Engineer: The target is a muconolactone isomerase domain-containing protein from Pseudomonadota.

Target sequence: MEFLVRLEFAFPDEETKNAIVAAERDAGNALQEQGVLLRIWRDPGQPANWTLWKAADATEFHTIFSGLPAFPYFRNVRIHPLASHPIDPGHQV

Starting nanobody, numbered sequentially along the chain: EVQLVESGGGLVQTGDSLRLSCAASGSNLKYAPMAWFRQAPGKQRELVARVFILGVADYADFAKVRFTISRDTAKQTVYLQMSSLRPEDTAVYYCAVSYLGDDYWGQGTQVTVSS

Backbone model:
Amino acid sequence: MEFLVRLEFAFPDEETKNAIVAAERDAGNALQEQGVLLRIWRDPGQPANWTLWKAADATEFHTIFSGLPAFPYFRNVRIHPLASHPIDPGHQV
Amino acid sequence: EVQLVESGGGLVQTGDSLRLSCAASGSNLKYAPMAWFRQAPGKQRELVARVFILGVADYADFAKVRFTISRDTAKQTVYLQMSSLRPEDTAVYYCAVSYLGDDYWGQGTQVTVSS
């Protein structure tokens, strides 16, 4: 299954941001190498990003997502499970 | 239910090494962050080290040089290798896991470092 996610993030201070961002970047890179984090984009002009994820189901996705270093600081999370389309079946095939 | 069982604590001398183990069960914790905390008498519980998804690790400043956290995902086990132990490392060491947004704790294992 693929999941399209938009999230915002808000850190309470620079100390917290600095402590978490390095770990979050490393986690994101590792998940990308595993084929779990497929794409990531900035949302221009906002403290937000768009990401595309691959997981077996919603429970596995939630386990991965809630395990991210920055998870406590995510805000306004929108998650859209996606079905395959015959024109572009994505990574589910 | 998630269950955590610590082991490997004991009485050691200054300068010794010790390896703590924490076996997790009750759920698939492959992606769950796991951590070691410690609490010395009269002090607040403090983070020692934390391992995130796929082996990404974070350490408290006092632990960066002397301690190494690792995990065996297949065994759902996290380890804390402690070296060059000092009397100030004396504490109860607790294993923790964050699973589905909730925190779960073990019962703790005592580490005592004598001079």

All structures and changes in binding discussed here are computer predictions, not laboratory measurements.

What comes of giving the binder isoleucine in place of Tyr31, in CDR1, and valine in place of Leu100, in CDR3?

Analyst: The pair ranks worse, so the starting design remains the baseline. Neither has a reliable placement on the target, so contacts cannot explain the difference.

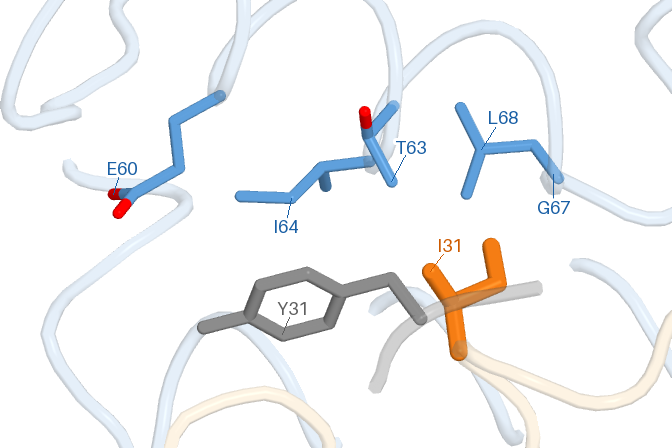
Isoleucine in place of binder Tyr31 near target Thr63 and Ile64, with the old side chain gray, the new one orange and target residues blue. Throughout, dashed lines are the polar contacts of just the one model drawn; the text counts only contacts that most of the models share.

Engineer: And isoleucine in place of Leu100, with serine in place of Gly101?

Analyst: That scores below the baseline and is dropped. The binder's position is still too uncertain to show why.

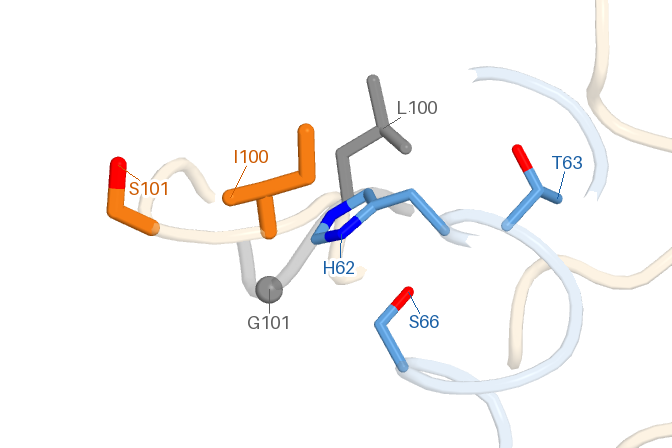
Isoleucine and serine in place of binder Leu100 and Gly101, with target His62, Thr63 and Ser66.

Engineer: What about leucine in place of Phe52, in CDR2, and phenylalanine in place of Tyr99, in CDR3?

Analyst: This step ranks worse too, again with no dependable contacts to interpret. The baseline stands.

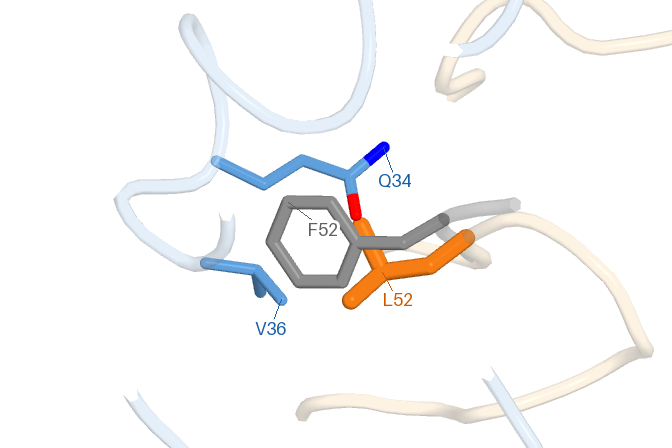
Leucine in place of binder Phe52 near target Gln34 and Val36, with the old binder laid onto the new pose.

Engineer: How do tyrosine in place of Phe52 and isoleucine in place of Asp58, both in CDR2, fare?

Analyst: They are predicted to be advantageous and become the baseline. The binder now has a credible pose, with Tyr52 against the target's loop residue Pro69 and Ile58 grazing the target's helical Ala23. Aromatic rings stack well on proline, and losing a charge may suit this nonpolar patch, but the two effects cannot be separated here.

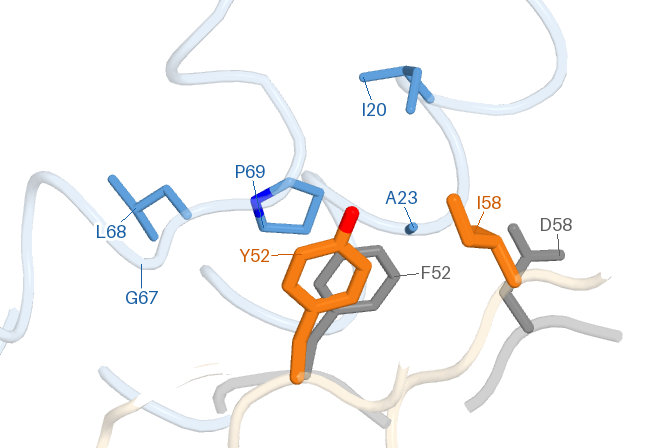
Tyrosine and isoleucine in place of binder Phe52 and Asp58, with target Ile20, Ala23 and Pro69.

Engineer: Staying in CDR2, what about phenylalanine in place of Ile53 and serine in place of Leu54?

Analyst: That ranks far better, and both are carried forward. Ile53 touches the target's Ala27 and Leu31; Phe53 keeps these and also reaches Gly67 and Leu68. Binder position 54 moves from the target's Ala30 and Gln34 to Asp26. Elsewhere, the binder's Tyr31 gains a hydrogen bond to target Gln34, and its Tyr52 meets target Ala23. The larger ring plausibly fills a hydrophobic hollow while the small serine suits an acidic neighbor, though the gain belongs to the pair.

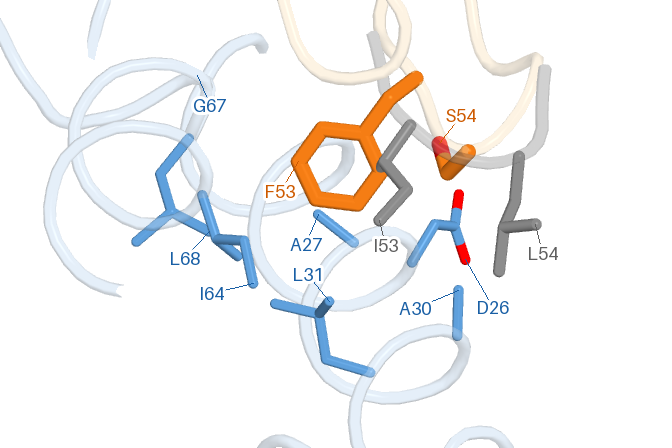
Phenylalanine and serine in place of binder Ile53 and Leu54, with target Asp26, Ala27, Leu31, Gly67 and Leu68.

Engineer: Suppose the binder takes leucine in place of Tyr52 and arginine in place of Ser54?

Analyst: The combination is computed to be highly unfavorable and is discarded. The pose becomes unreliable, and with it the contacts these positions make with the target's Ala23, Pro69 and Asp26. Arginine could in principle pair with aspartate, but its bulk, or the missing ring at 52, may outweigh that.

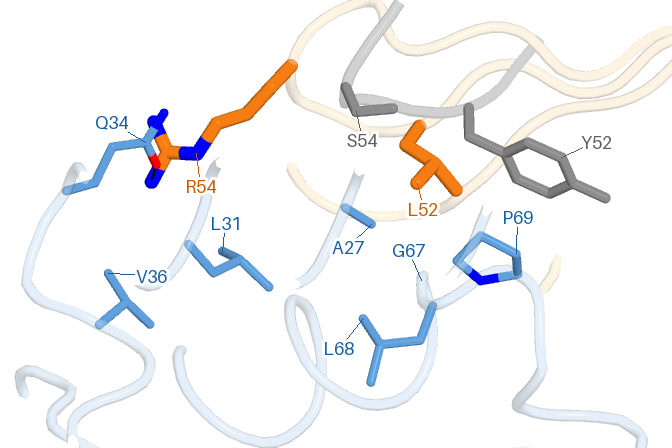
Leucine and arginine in place of binder Tyr52 and Ser54, with target Ala27, Gln34 and Pro69.

Engineer: What happens with phenylalanine in place of Tyr31 and leucine in place of Gly101?

Analyst: It scores far below the baseline, which stays. The binder's Phe31 still rests on target Thr63 and Ile64, but has no hydroxyl to bond with Gln34. Gly101 only brushes the target's Ser66 and Phe71, whereas leucine presses against His62 and Phe71. The lost hydrogen bond, a crowded or stiffened CDR3, or both could be responsible.

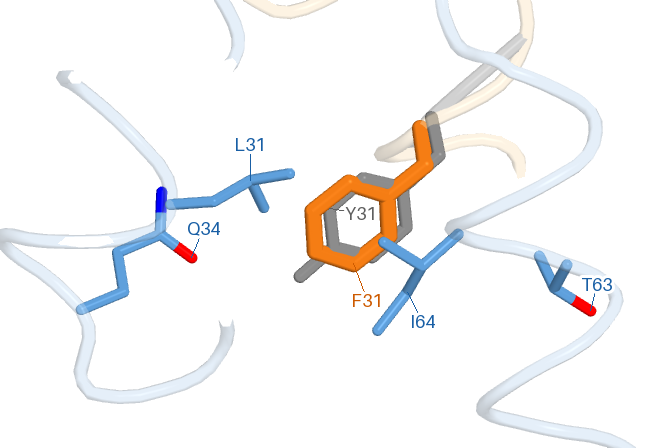
Phenylalanine in place of binder Tyr31, with target Leu31, Gln34, Thr63 and Ile64.

Engineer: And tyrosine in place of Phe53, with phenylalanine in place of Leu100?

Analyst: This is predicted to be very damaging and is not kept. No trustworthy pose remains. In the baseline, Phe53 has nonpolar surroundings, where a hydroxyl might lack room or a partner. Leu100 lies against the target's His62 and Thr63, where a rigid ring might also fit poorly.

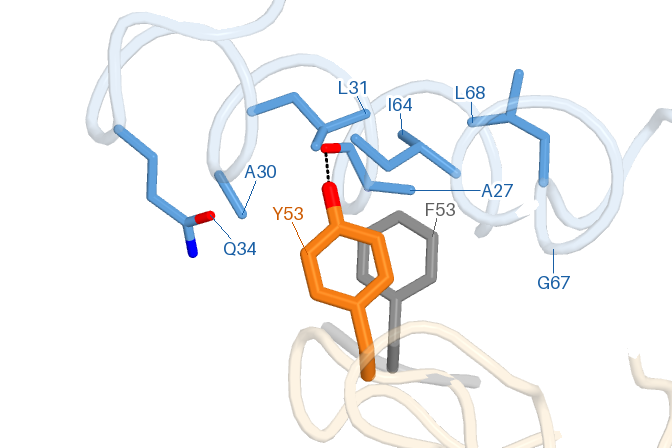
Tyrosine in place of binder Phe53, with target Ala27, Leu31, Gly67 and Leu68.

Engineer: How about histidine in place of Tyr52 and lysine in place of Val56, in CDR2?

Analyst: The step ranks much worse, leaving the baseline as it is. His52 holds on to the target's Pro69 but loses Ala23. Lys56, like valine, touches target Ala23 and Asp26, with no salt bridge predicted, and the binder's Ile58 gains target Ala19. A smaller, more polar ring and an unpaired charge may both be costly.

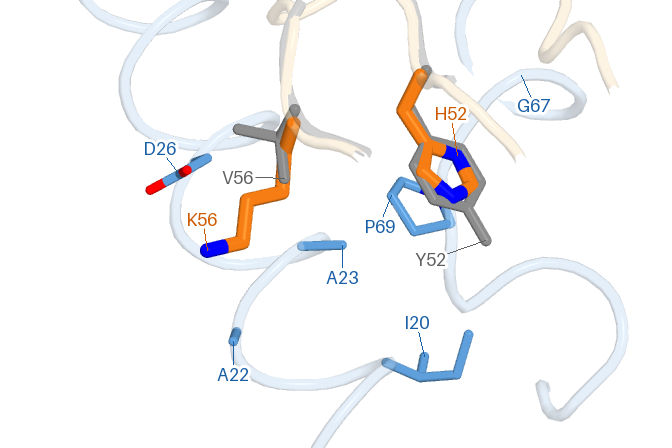
Histidine and lysine in place of binder Tyr52 and Val56, with target Ala23, Asp26 and Pro69.

Engineer: What do threonine in place of Val56 and methionine in place of Leu100 do?

Analyst: Together they score above the baseline and replace it. Threonine is shaped like valine and keeps the target's Ala23, while its hydroxyl can account for a new hydrogen bond to Asp26. Met100 retains the contacts with target His62 and Thr63 and adds a backbone hydrogen bond to His62, perhaps because its flexible side chain lets the loop settle. Either bond could contribute, and the gain comes despite the binder's Tyr31 leaving target Thr63.

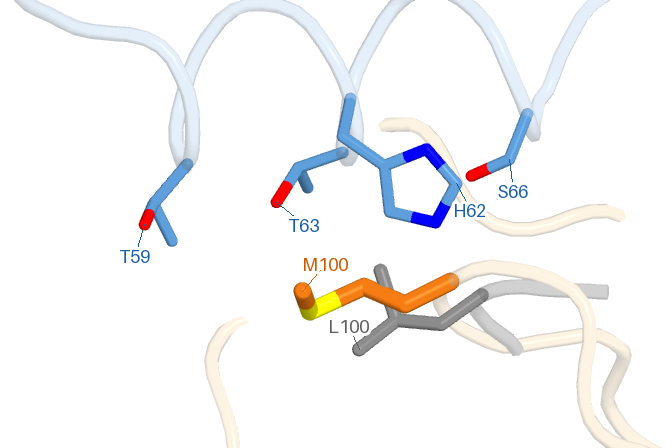
Methionine in place of binder Leu100, with target Thr59, His62, Thr63 and Ser66.

Engineer: What about leucine in place of Tyr31 and tyrosine in place of Phe53?

Analyst: They are computed to be strongly unfavorable, so neither stays. The binder no longer docks convincingly. Its Tyr31 rests on target Leu31 and Ile64 while bonding to Gln34, a bond leucine's side chain cannot make. The hydroxyl at 53 is again a suspect.

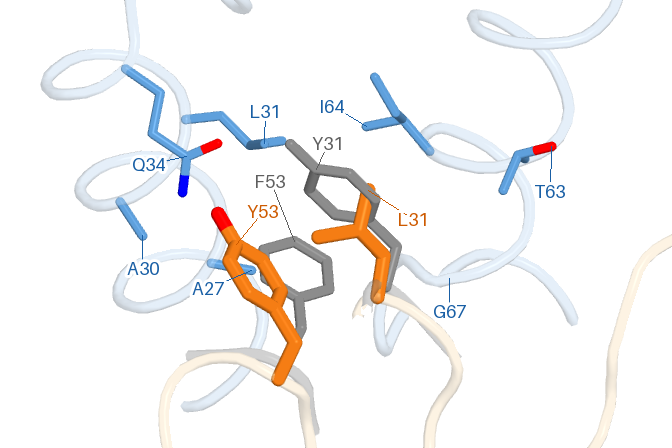
Tyrosine and leucine in place of binder Phe53 and Tyr31 near target Leu31, Gln34 and Ile64, with the variant laid onto the earlier pose.

Engineer: And lysine in place of Tyr52, with aspartate in place of Thr56?

Analyst: That ranks far worse and is set aside. The pose is uncertain, but in the baseline arrangement lysine would bring a charge to the target's nonpolar Ala23 and Pro69, and aspartate would probably repel its Asp26.

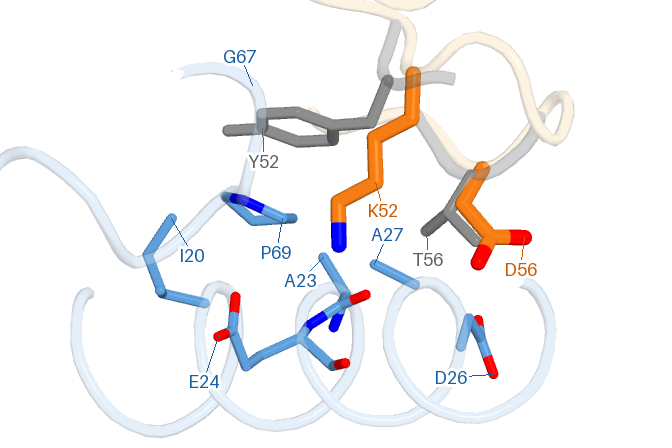
Lysine and aspartate in place of binder Tyr52 and Thr56 near target Ala23, Asp26 and Pro69, with the variant laid onto the earlier pose.

Engineer: How does aspartate in place of Tyr52 fare alongside tyrosine in place of Phe53?

Analyst: It is predicted to be severely damaging, and the baseline holds. No clear docking survives. Both mutations add polarity where the binder's rings cover the target's alanines, leucines and Pro69, which probably makes that surface costly to bury.

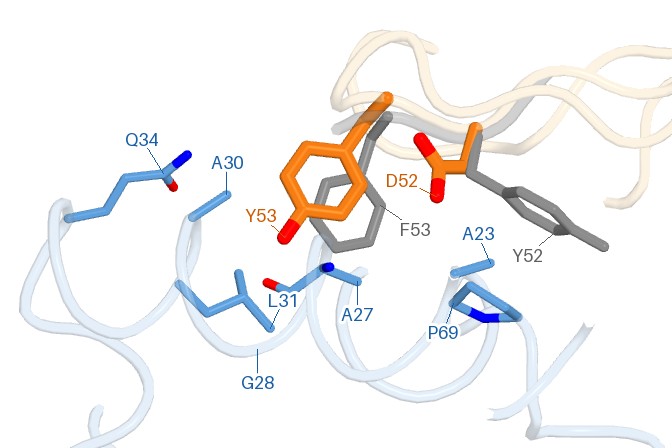
Tyrosine and aspartate in place of binder Phe53 and Tyr52 near target Ala23, Ala27, Leu31 and Pro69, with the variant laid onto the earlier pose.

Engineer: What of isoleucine in place of Phe53 and leucine in place of Ile58?

Analyst: The pair scores far below the baseline and is dropped. Ile53 keeps the target's Ala27 and Leu31 but falls short of Gly67 and Leu68. The binder's Tyr31 regains target Thr63 and loses its bond to Gln34. Leu58 sits against target Ala19, where isoleucine only skims Ala19 and Ile20. This mirrors the changes seen when Phe53 arrived, suggesting that the ring's reach matters, although Leu58 may share the cost.

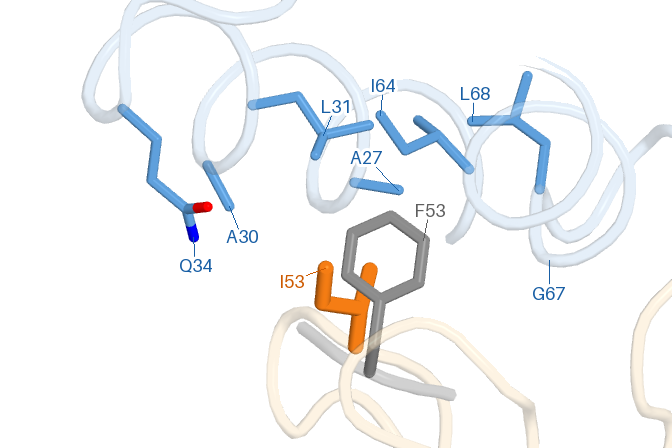
Isoleucine in place of binder Phe53, with target Ala27, Leu31, Gly67 and Leu68.

Engineer: Suppose the binder has leucine in place of both Tyr31 and Tyr99?

Analyst: That ranks much worse, and both tyrosines stay. The placement becomes doubtful. Tyr99 has only glancing contact with the target's Thr63, so losing Tyr31 and its bond to target Gln34 seems the likelier cause, though Tyr99 could help shape CDR3.

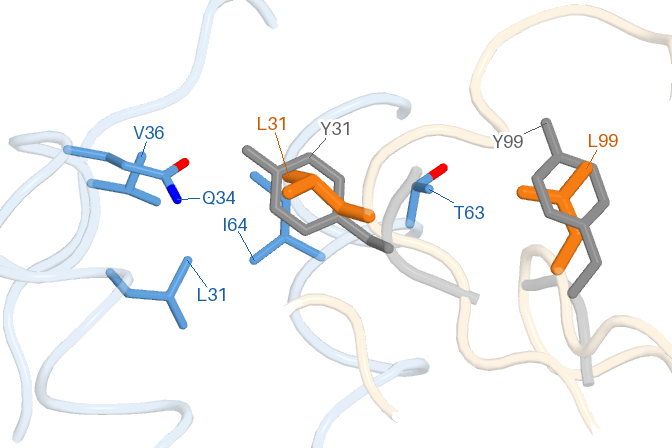
Leucine in place of binder Tyr31 and Tyr99, with target Leu31, Gln34, Thr63 and Ile64.

Engineer: And threonine in place of Ser54, with leucine in place of Gly101?

Analyst: This is computed to be unfavorable and is not adopted. Binder position 54 shifts from the target's Asp26 to Ala27, and Leu101 again meets target His62 and Phe71. Meanwhile the binder's Phe53 loses target Gly67 and Leu68, and its Met100 loses the backbone bond to target His62. Added bulk may nudge the binder away from its better contacts.

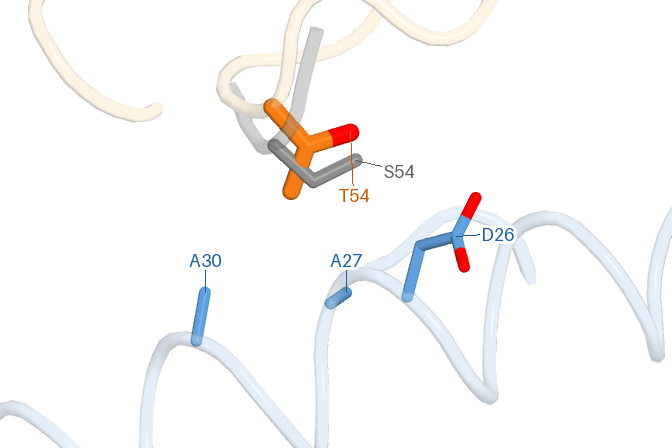
Threonine in place of binder Ser54, with target Asp26, Ala27 and Ala30.

Engineer: What about arginine in place of Lys30, in CDR1, and phenylalanine in place of Tyr52?

Analyst: They are predicted to be tolerated, ranking about level with the baseline, which is retained. The binder's Arg30 forms a hydrogen bond to target Gln34, which lysine only brushes. Phe52 covers target Ala23 and Pro69 as tyrosine does. The ring therefore seems to matter more than its hydroxyl, unless arginine is offsetting a loss.

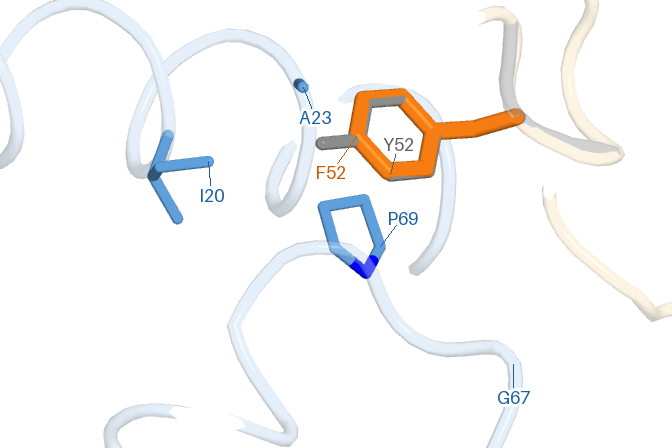
Phenylalanine in place of binder Tyr52, with target Ile20, Ala23, Gly67 and Pro69.

Engineer: And lysine in place of Tyr52, with serine in place of Phe53?

Analyst: That scores far below the baseline and is discarded. The binder has no settled position. Removing both rings probably leaves the nonpolar surface from the target's Ala23 and Ala27 across to Leu68 and Pro69 without a matching partner.

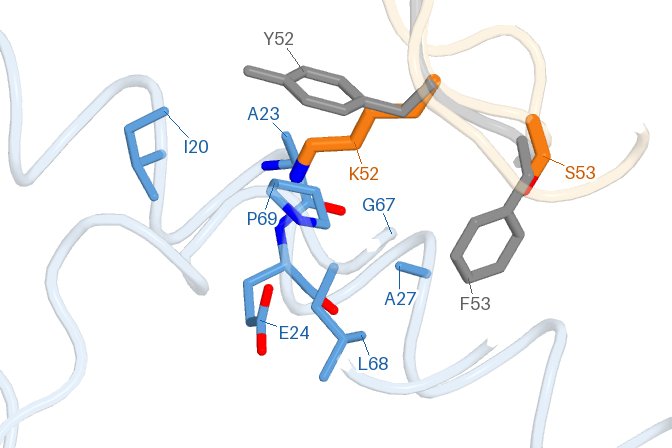
Serine and lysine in place of binder Phe53 and Tyr52 near target Ala23, Ala27, Leu68 and Pro69, with the variant laid onto the earlier pose.

Engineer: Which design comes out best overall?

Analyst: The one carrying Tyr52, Phe53, Ser54, Thr56, Ile58 and Met100. It ranks far better than the start, and its interface is predicted with confidence.

Its sequence is: EVQLVESGGGLVQTGDSLRLSCAASGSNLKYAPMAWFRQAPGKQRELVARVYFSGTAIYADFAKVRFTISRDTAKQTVYLQMSSLRPEDTAVYYCAVSYMGDDYWGQGTQVTVSS

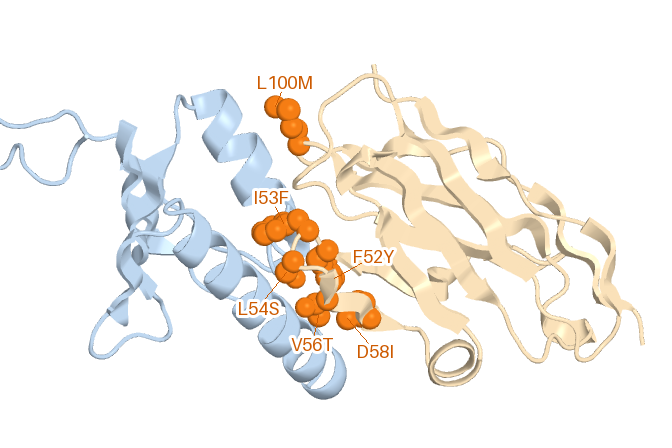
The whole final complex, with the target pale blue, the binder pale orange and side chains that differ from the start as orange spheres.

Engineer: So what does this target want from a binder?

Analyst: The predictions favor two neighboring aromatic rings in CDR2: phenylalanine at 53, spanning the target's Ala27, Leu31, Gly67 and Leu68, and tyrosine or phenylalanine at 52, over its Ala23 and Pro69. Beside target Asp26, they favor small polar side chains, serine at 54 and threonine at 56. Isoleucine at 58 is favored in combination, though it makes little contact.

In CDR1, they favor tyrosine at 31, resting on target Leu31 and Ile64 and bonding to Gln34, while the binder's Pro33 lies against target Gly67. In CDR3, they favor methionine at 100, against target His62 and Thr63, with glycine left at 101.

They argue against charges at binder positions 52, 54 and 56, tyrosine or a smaller side chain at 53, losing the tyrosine at 31, and extra bulk at 54 or 101. Since the mutations come in pairs, each of these preferences is an inference. The binder's framework Asp61 also sits near the like-charged target Glu15, a possible repulsion that remains untested.